A winged helix-turn-helix transcriptional regulator from Archaea presents a nanobody with a mixed chemical problem. Across its helices, strands and loops, acidic and basic side chains lie beside aromatic rings and hydrophobic patches, and a binder has to cover that surface without stranding its polar groups. All structures and outcomes here are computed, and none has been measured in the lab.

The target sequence: MIIKKVKIFKALSDETRLKILSYLLEHDYCACDFASLTAKDQTTISKHLKVLVEAGLLKYEKHGRNIIYSISDSATTQLLQTFGIGDIKICHENAPSCCACKVDNGKINEKC

The starting nanobody: EVQLVESGGGLVQAGGSLRLSCVASGIIISRYAMAWYRQPPGNERDWVATIVRGHTDYADSVKGRFTVSRDNAKNTLYLQMNSLEPEDTATYYCWDFRNSIWGQGTLVTVSS

Co-folded model of the target and the binder:
């Protein structure tokens, strides 16, 4: 219904949430990864993840101390790709070598 | 089509070791959260171990005895089980969180 579509569009109307979604289109992550990936504190990340889950865009499971997030299903993956979110990469904003991805500590040398 | 095929189960004496394998096709396991679950006879499936990116975590009952790992070149997830106890008797399942896909399971029986 239209209310569900409005909730999805509201969830997509945020730069940090778009970054979170672009990461999740390529890999699954635990909640702890996103603070460093987005340069936001964990409290802010938790709020964003909650918005994305409530919009039906993400699913999660708790495994031990970790909360694992993934795109909720293949239909959602296709929706996000149709919106071009799969083309949004942190590396595009940080050319040139964005693909080593994380130029910081940790392993940058996967694709972002 | 995503498929997960477990192998390596069998009968082992208490204190022994086994290594389980889960060969995946249709996905690149290095990108996704992968987990091992087990279902003891007559009980529900219980979470055992998870690997996502560089993070691993374990259920308390197996921590220190079991190690989850993967070989990206073979697209294979492993569970090394040491110091096996009779209560480890179960069918062990590989789990792909992104696609909500289970393998068929491999039976491990630990005799006292």
């Amino acid at each position: 219904m239209i209310i569900k579509k409005v909730k999805i569009f509201k969830a997509l109307s945020d730069e940090t949430r778009l970054k979170i979604l672009s990461y999740l289109l390529e890999h699954d992550y635990c909640a702890c990864d996103f603070a460093s990936l987005t340069a936001k504190d964990q409290t802010t990340i938790s709020k964003h993840l909650k918005v994305l889950v409530e919009a039906g865009l993400l699913k999660y499971e708790k495994h031990g101390r970790n909360i694992i997030y993934s795109i909720s299903d293949s239909a959602t993956t296709q929706l996000l790709q149709t919106f071009g979110i799969g083309d949004i990469k942190i590396c595009h904003e940080n050319a040139p070598s964005c693909c080593a991805c994380k130029v910081d500590n940790g392993k940058i040398n996967e694709k972002c | 089509e995503v498929q997960l095929v477990e192998s390596g189960g069998g009968l082992v004496q208490a204190g022994g070791s086994l290594r389980l394998s889960c060969v995946a096709s249709g996905i690149i396991i290095s990108r996704y959260a992968m987990a091992w679950y087990r279902q003891p006879p007559g009980n529900e499936r219980d979470w055992v171990a998870t690997i996502v990116r560089g993070h691993t975590d374990y259920a308390d009952s197996v921590k220190g005895r079991f190690t989850v790992s993967r070989d990206n070149a073979k697209n294979t997830l492993y569970l090394q089980m040491n110091s096996l106890e009779p209560e480890d008797t179960a069918t062990y399942y590989c789990w792909d969180f992104r696609n909500s896909i289970w393998g068929q399971g491999t039976l491990v029986t630990v005799s006292s």

Residues are numbered sequentially along each chain, not by an antibody scheme. Each round is compared with the parent sequence, the best design up to that point.

The first round tries F97I in CDR3. The binder's Phe97 lies across the target's strands, against Lys59, Tyr60, Glu61, Ile68, Tyr69 and Ser70, with a backbone hydrogen bond to Lys59. The mutation is predicted to diminish binding sharply. No reliable bound arrangement emerges, perhaps because a short, branched side chain cannot span that surface.

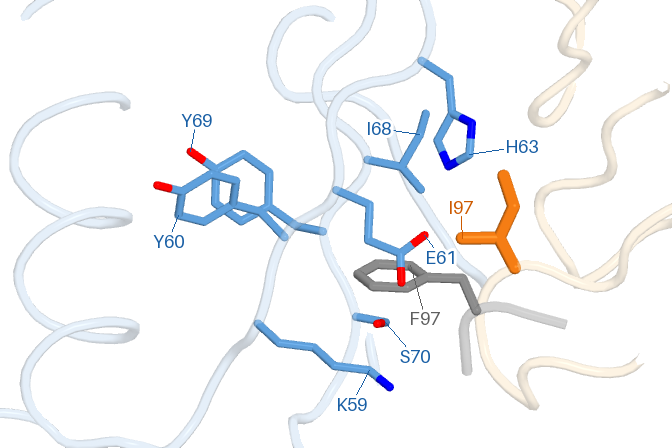
F97I beside target Lys59, Glu61 and Ile68, with the old side chain in gray, the new one in orange and target residues in blue. These views use one predicted model apiece and draw its polar contacts as dashes; the discussion ignores those that don't recur across predictions.

Next, T50I is paired with F97P. Thr50, in CDR2, touches and hydrogen-bonds to target His63, while Phe97 covers the strands. Together the mutations are expected to hurt. Ile50 rests on target His63, Asn66 and Ile68 without the hydrogen bond, and Pro97 meets only His63. Either loss could be responsible.

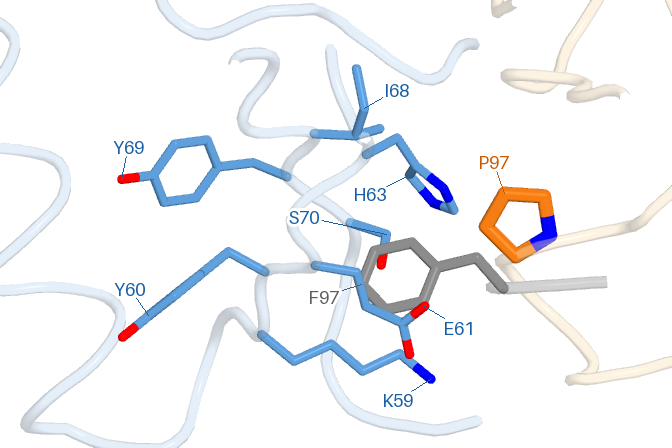
F97P with target Lys59, Glu61, His63 and Ile68.

V52Q changes a CDR2 valine nestled against target Asp28, Tyr29 and Ile68. The result is expected to be a much weaker binder. Gln52 keeps those neighbors and bonds to the Asp28 backbone, but the binder's Ala33, Tyr37 and His55 each lose an interaction. A polar amide may be a poor fit for this partly hydrophobic spot.

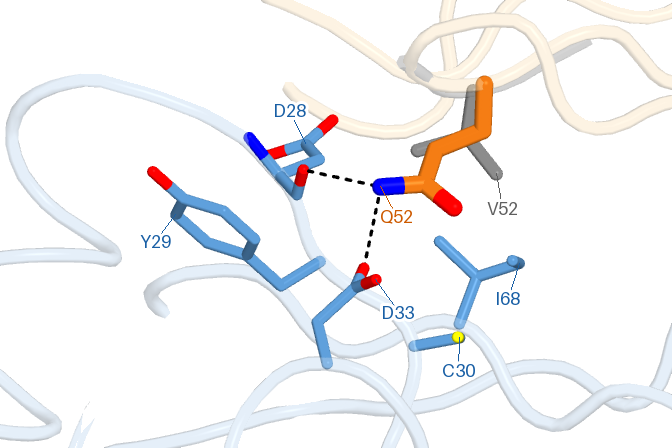
V52Q among target Asp28, Tyr29 and Ile68.

R98L replaces a CDR3 arginine that forms a salt bridge with target Asp28 and hydrogen-bonds to Ser70 and the Leu24 backbone, while its own backbone bonds to Lys59. This is expected to hurt badly. The complex can no longer be modelled with confidence, probably because leucine offers neither the charge nor the side-chain donors that organize this polar cluster.

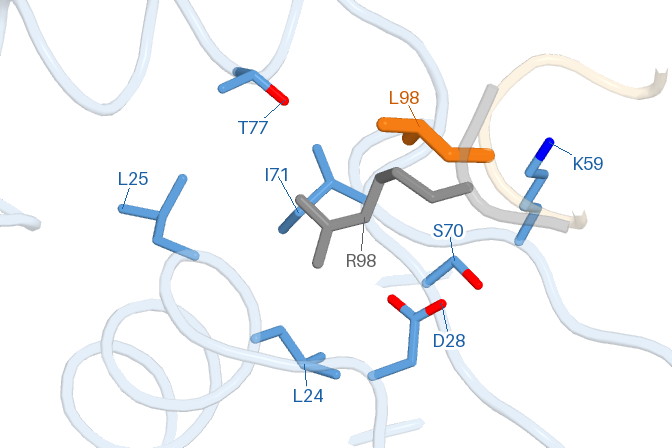
R98L near target Leu24, Asp28, Lys59 and Ser70.

In CDR1, S30I alters a serine that only grazes target His27. Predicted binding is essentially unchanged. Isoleucine is just as peripheral, so its extra hydrophobic surface likely has nothing to cover.

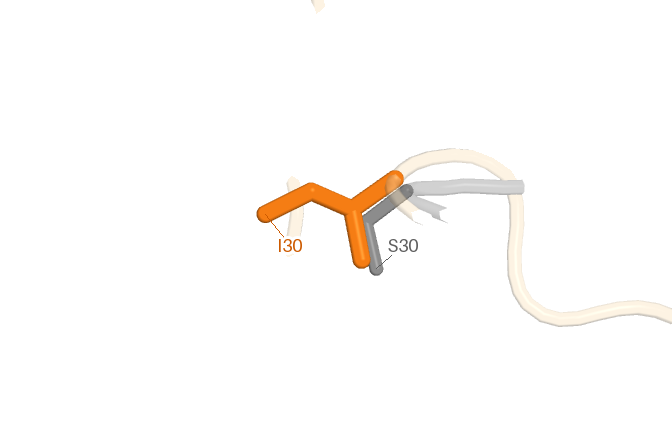
S30I, with no target residue close enough to be drawn.

R53K swaps one positive side chain for another in CDR2, where Arg53 leans on target Tyr29. It is expected to make little difference. Lys53 lies against both His27 and Tyr29, suggesting that either long, basic residue serves here. The starting nanobody is still the parent sequence.

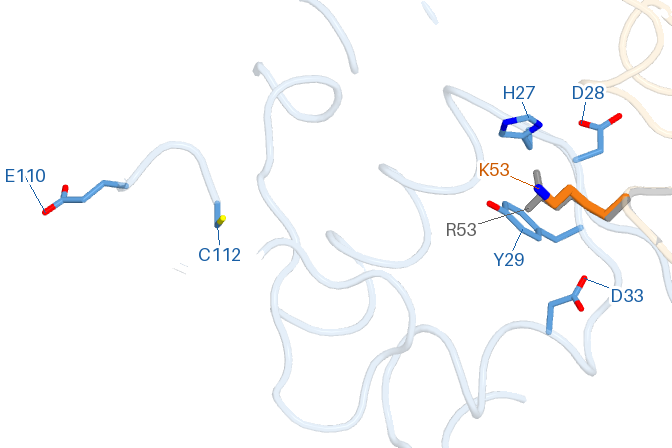
R53K alongside target His27 and Tyr29.

The next round brings D57F. Asp57, in CDR2, hydrogen-bonds to the backbone of target Arg65. The mutation is predicted to boost binding. Phe57 gives up that bond and settles against target Cys30, Asn66 and Ile68, and covering this patch plausibly pays more than a polar bond that water can replace. D57F enters the parent sequence.

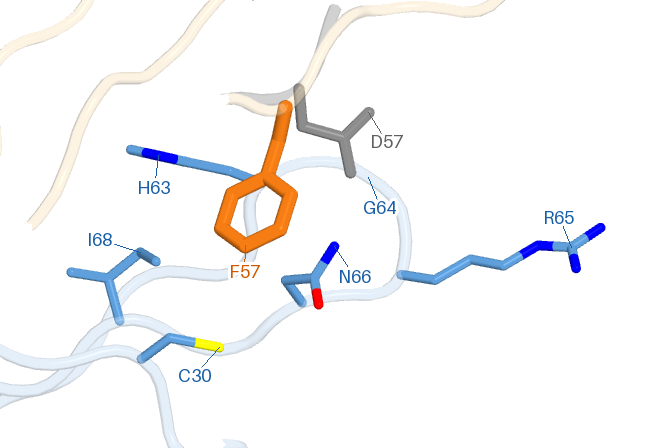
D57F with target Cys30, Arg65, Asn66 and Ile68.

F97Q puts an amide in place of the ring that spans the target's strands. Binding is predicted to stay about level. Gln97 keeps the backbone bond to target Lys59, touches Glu61 and Ile68, and adds hydrogen bonds to His63, Ser70 and the Ile68 backbone. These seem to make up for the lost packing, though the parent sequence keeps Phe97.

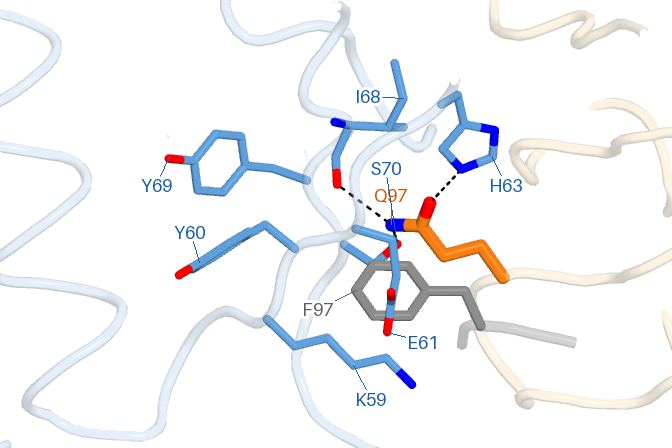
F97Q among target Glu61, His63, Ile68 and Ser70.

S30E and S100D arrive together. Ser30 skims target His27, and Ser100, in CDR3, hydrogen-bonds to target Lys59. The double mutant is expected to be a stronger binder. Neither new acid makes much contact, although the binder's Trp47 gains a hydrogen bond to target His63 and its Trp95 trades a bond to Glu61 for packing on His63. Attraction between Asp100 and Lys59 is possible, but neither mutation can be credited alone. Both are carried forward.

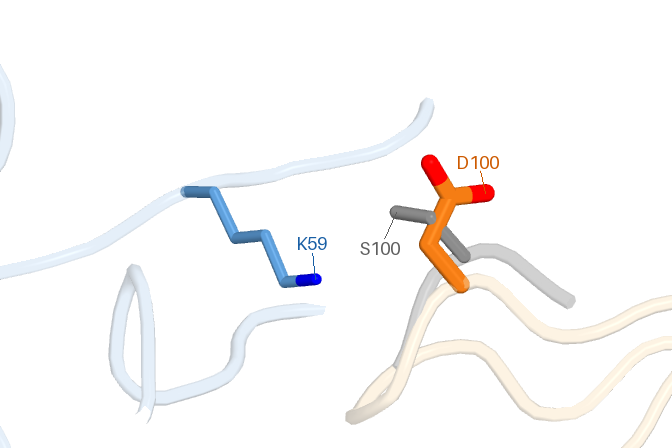
S100D next to target Lys59.

R53M and H55Y change CDR2 in tandem. In the parent sequence, Arg53 lies on target His27 and Tyr29 and hydrogen-bonds to His27, while His55 touches target Cys32 and bonds to Asp33. A large drop in binding is predicted. Met53 keeps the packing without the hydrogen bond, and Tyr55 still bonds to Asp33 but leaves Cys32. Lost positive charge near the target's aspartates or the bulkier ring could be to blame.

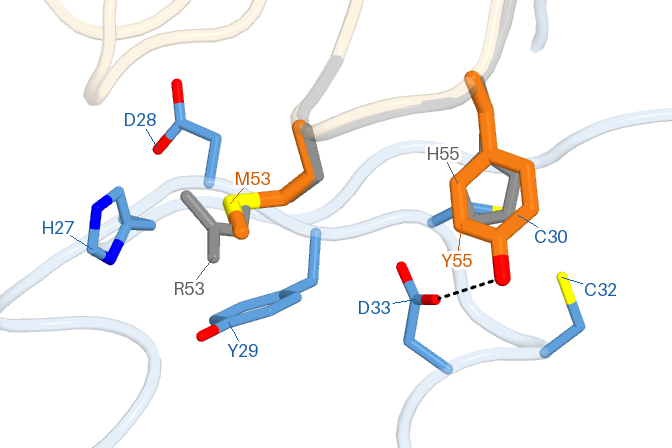
R53M and H55Y with target His27, Tyr29, Cys32 and Asp33.

H55I changes only the histidine that meets target Cys32 and Asp33. It is expected to hurt. Ile55 hardly reaches Cys30, Cys32 or Asp33, and the binder's Arg53 leaves its bond with target His27 to form a salt bridge with Asp33. That apparently falls short of replacing a compact, polar ring that both packs and bonds.

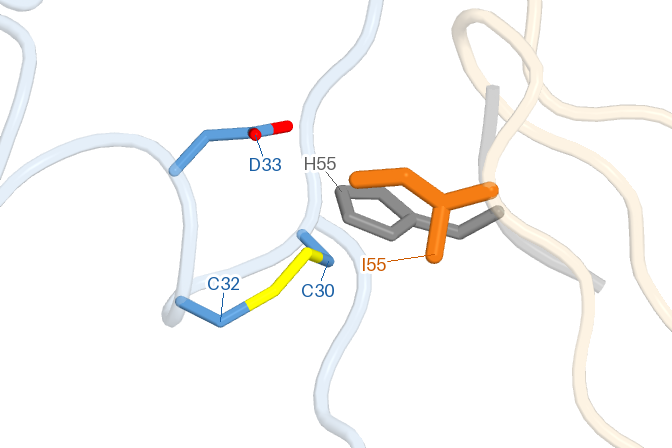
H55I facing target Cys30, Cys32 and Asp33.

With Y32H, the mutation falls on a CDR1 tyrosine that now just brushes target Asp28. This is expected to help. His32 makes equally little contact, but the binder's Arg53 gains a hydrogen bond to target Tyr29 and its Arg98 gains one to the Leu25 backbone, even as some packing on target Ile68 and Ile71 is lost. The benefit may be indirect, through repositioned loops. Y32H joins the parent sequence.

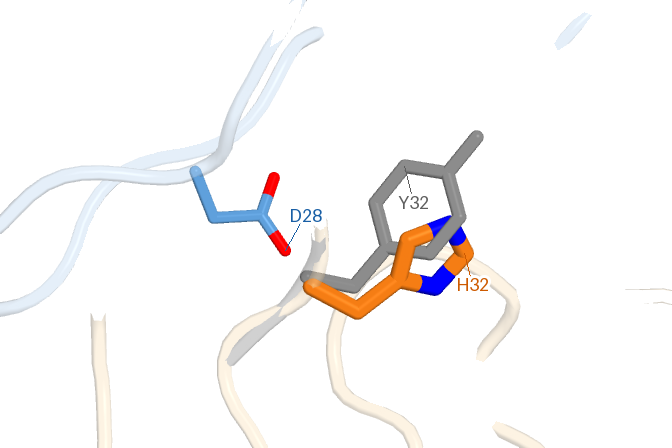
Y32H near target Asp28.

V52L enlarges the valine sitting on target Asp28 and Tyr29. The variant is expected to bind about as well as the parent sequence, and it is not kept. Leu52 extends to target Cys30 and Ile68, while the binder's Thr50, Arg53 and Arg98 each give up a contact, so gains and losses may cancel.

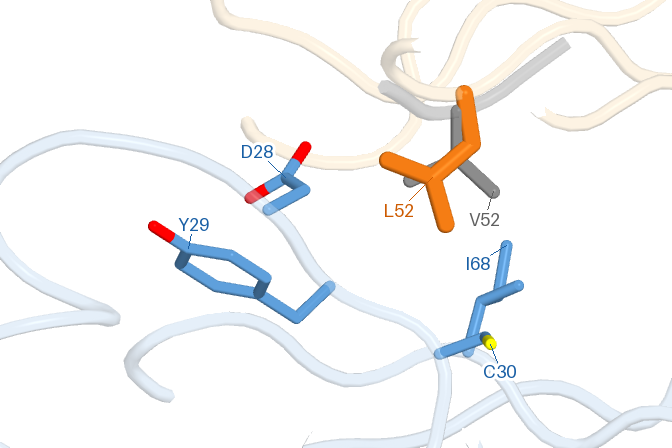
V52L with target Asp28, Tyr29, Cys30 and Ile68.

Another round combines R53H and R98I. Arg53 engages target His27 and Tyr29, and Arg98 ties together target Leu24, Leu25, Asp28, Lys59 and Ser70. The pair is predicted to diminish binding severely. His53 touches only Tyr29, while Ile98 keeps the backbone bond to Lys59 and rests on Ser70, without the salt bridge. The earlier R98L makes position 98 a likely contributor, but the effects cannot be separated.

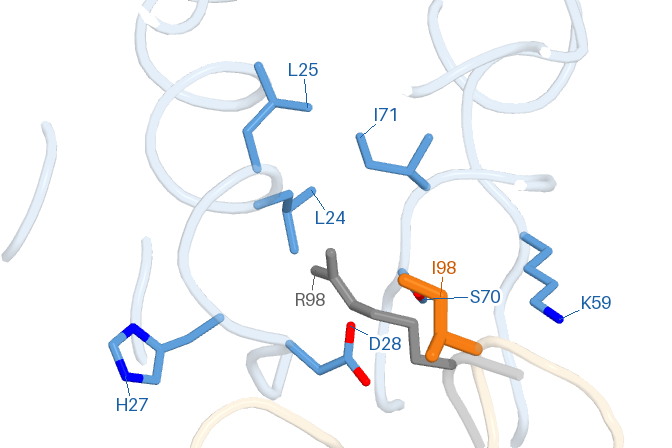
R98I among target Leu24, Leu25, Asp28, Lys59 and Ser70.

F97I returns on the current parent sequence, where Phe97 still stretches over the target's strands. A weaker binder is expected. This time Ile97 can be placed, but it retains only the backbone bond to target Lys59. Since glutamine was tolerated, reach across the strands seems to matter more than hydrophobicity alone.

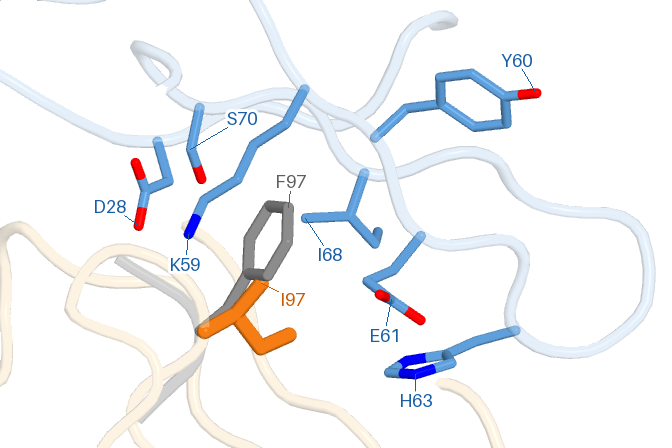
F97I in the updated binder, with target Lys59, Glu61, Ile68 and Ser70.

V52A trims the side chain that contacts target Asp28 and Tyr29. The mutation is predicted to diminish binding. Ala52 loses both partners and only skirts target Ile68, probably leaving a gap that valine or leucine would fill. The parent sequence stands.

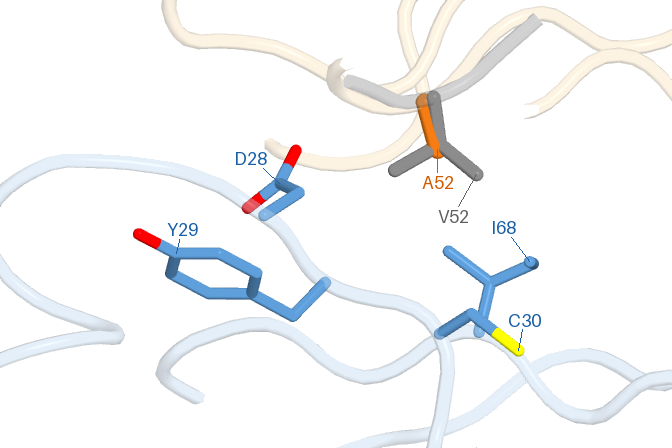
V52A near target Asp28, Tyr29 and Ile68.

The best design overall carries S30E, Y32H, D57F and S100D. It is expected to be a much stronger binder than the starting nanobody, and its interface is modelled with confidence.

Its sequence: EVQLVESGGGLVQAGGSLRLSCVASGIIIERHAMAWYRQPPGNERDWVATIVRGHTFYADSVKGRFTVSRDNAKNTLYLQMNSLEPEDTATYYCWDFRNDIWGQGTLVTVSS

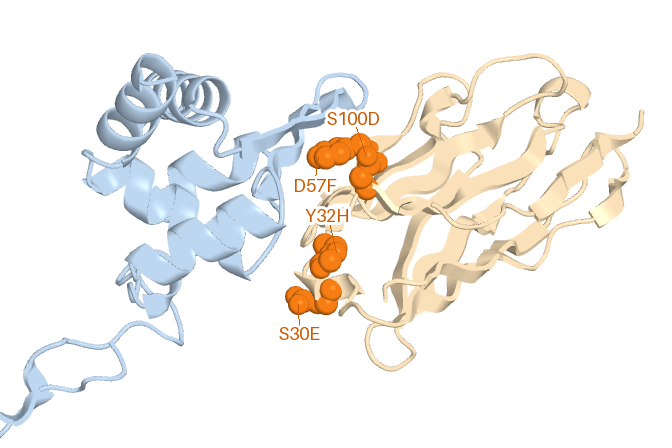
The whole final complex, with the target in pale blue, the binder in pale orange and the side chains that differ from the start as orange spheres.

For this target, the predictions favor a binder anchored by CDR3, with Arg98 pairing with target Asp28 and position 97 reaching across the strands, as phenylalanine or glutamine does. In CDR2 they favor valine or leucine at 52, phenylalanine at 57 over the target's Cys30 and Asn66, and histidine at 55 facing its Cys32 and Asp33. Arginine and lysine fare alike at 53. The binder's Arg31 and Ala33 hold target Asp28 through backbone bonds, while its Tyr37, Trp47, Thr50 and Trp95 surround target His63, though none of these is tested alone. At the rim, histidine at 32 is favored, as are acids at 30 and 100 taken together. The substitutions predicted to be worth avoiding are aliphatic residues at 98, isoleucine at 55 or 97, and alanine or glutamine at 52.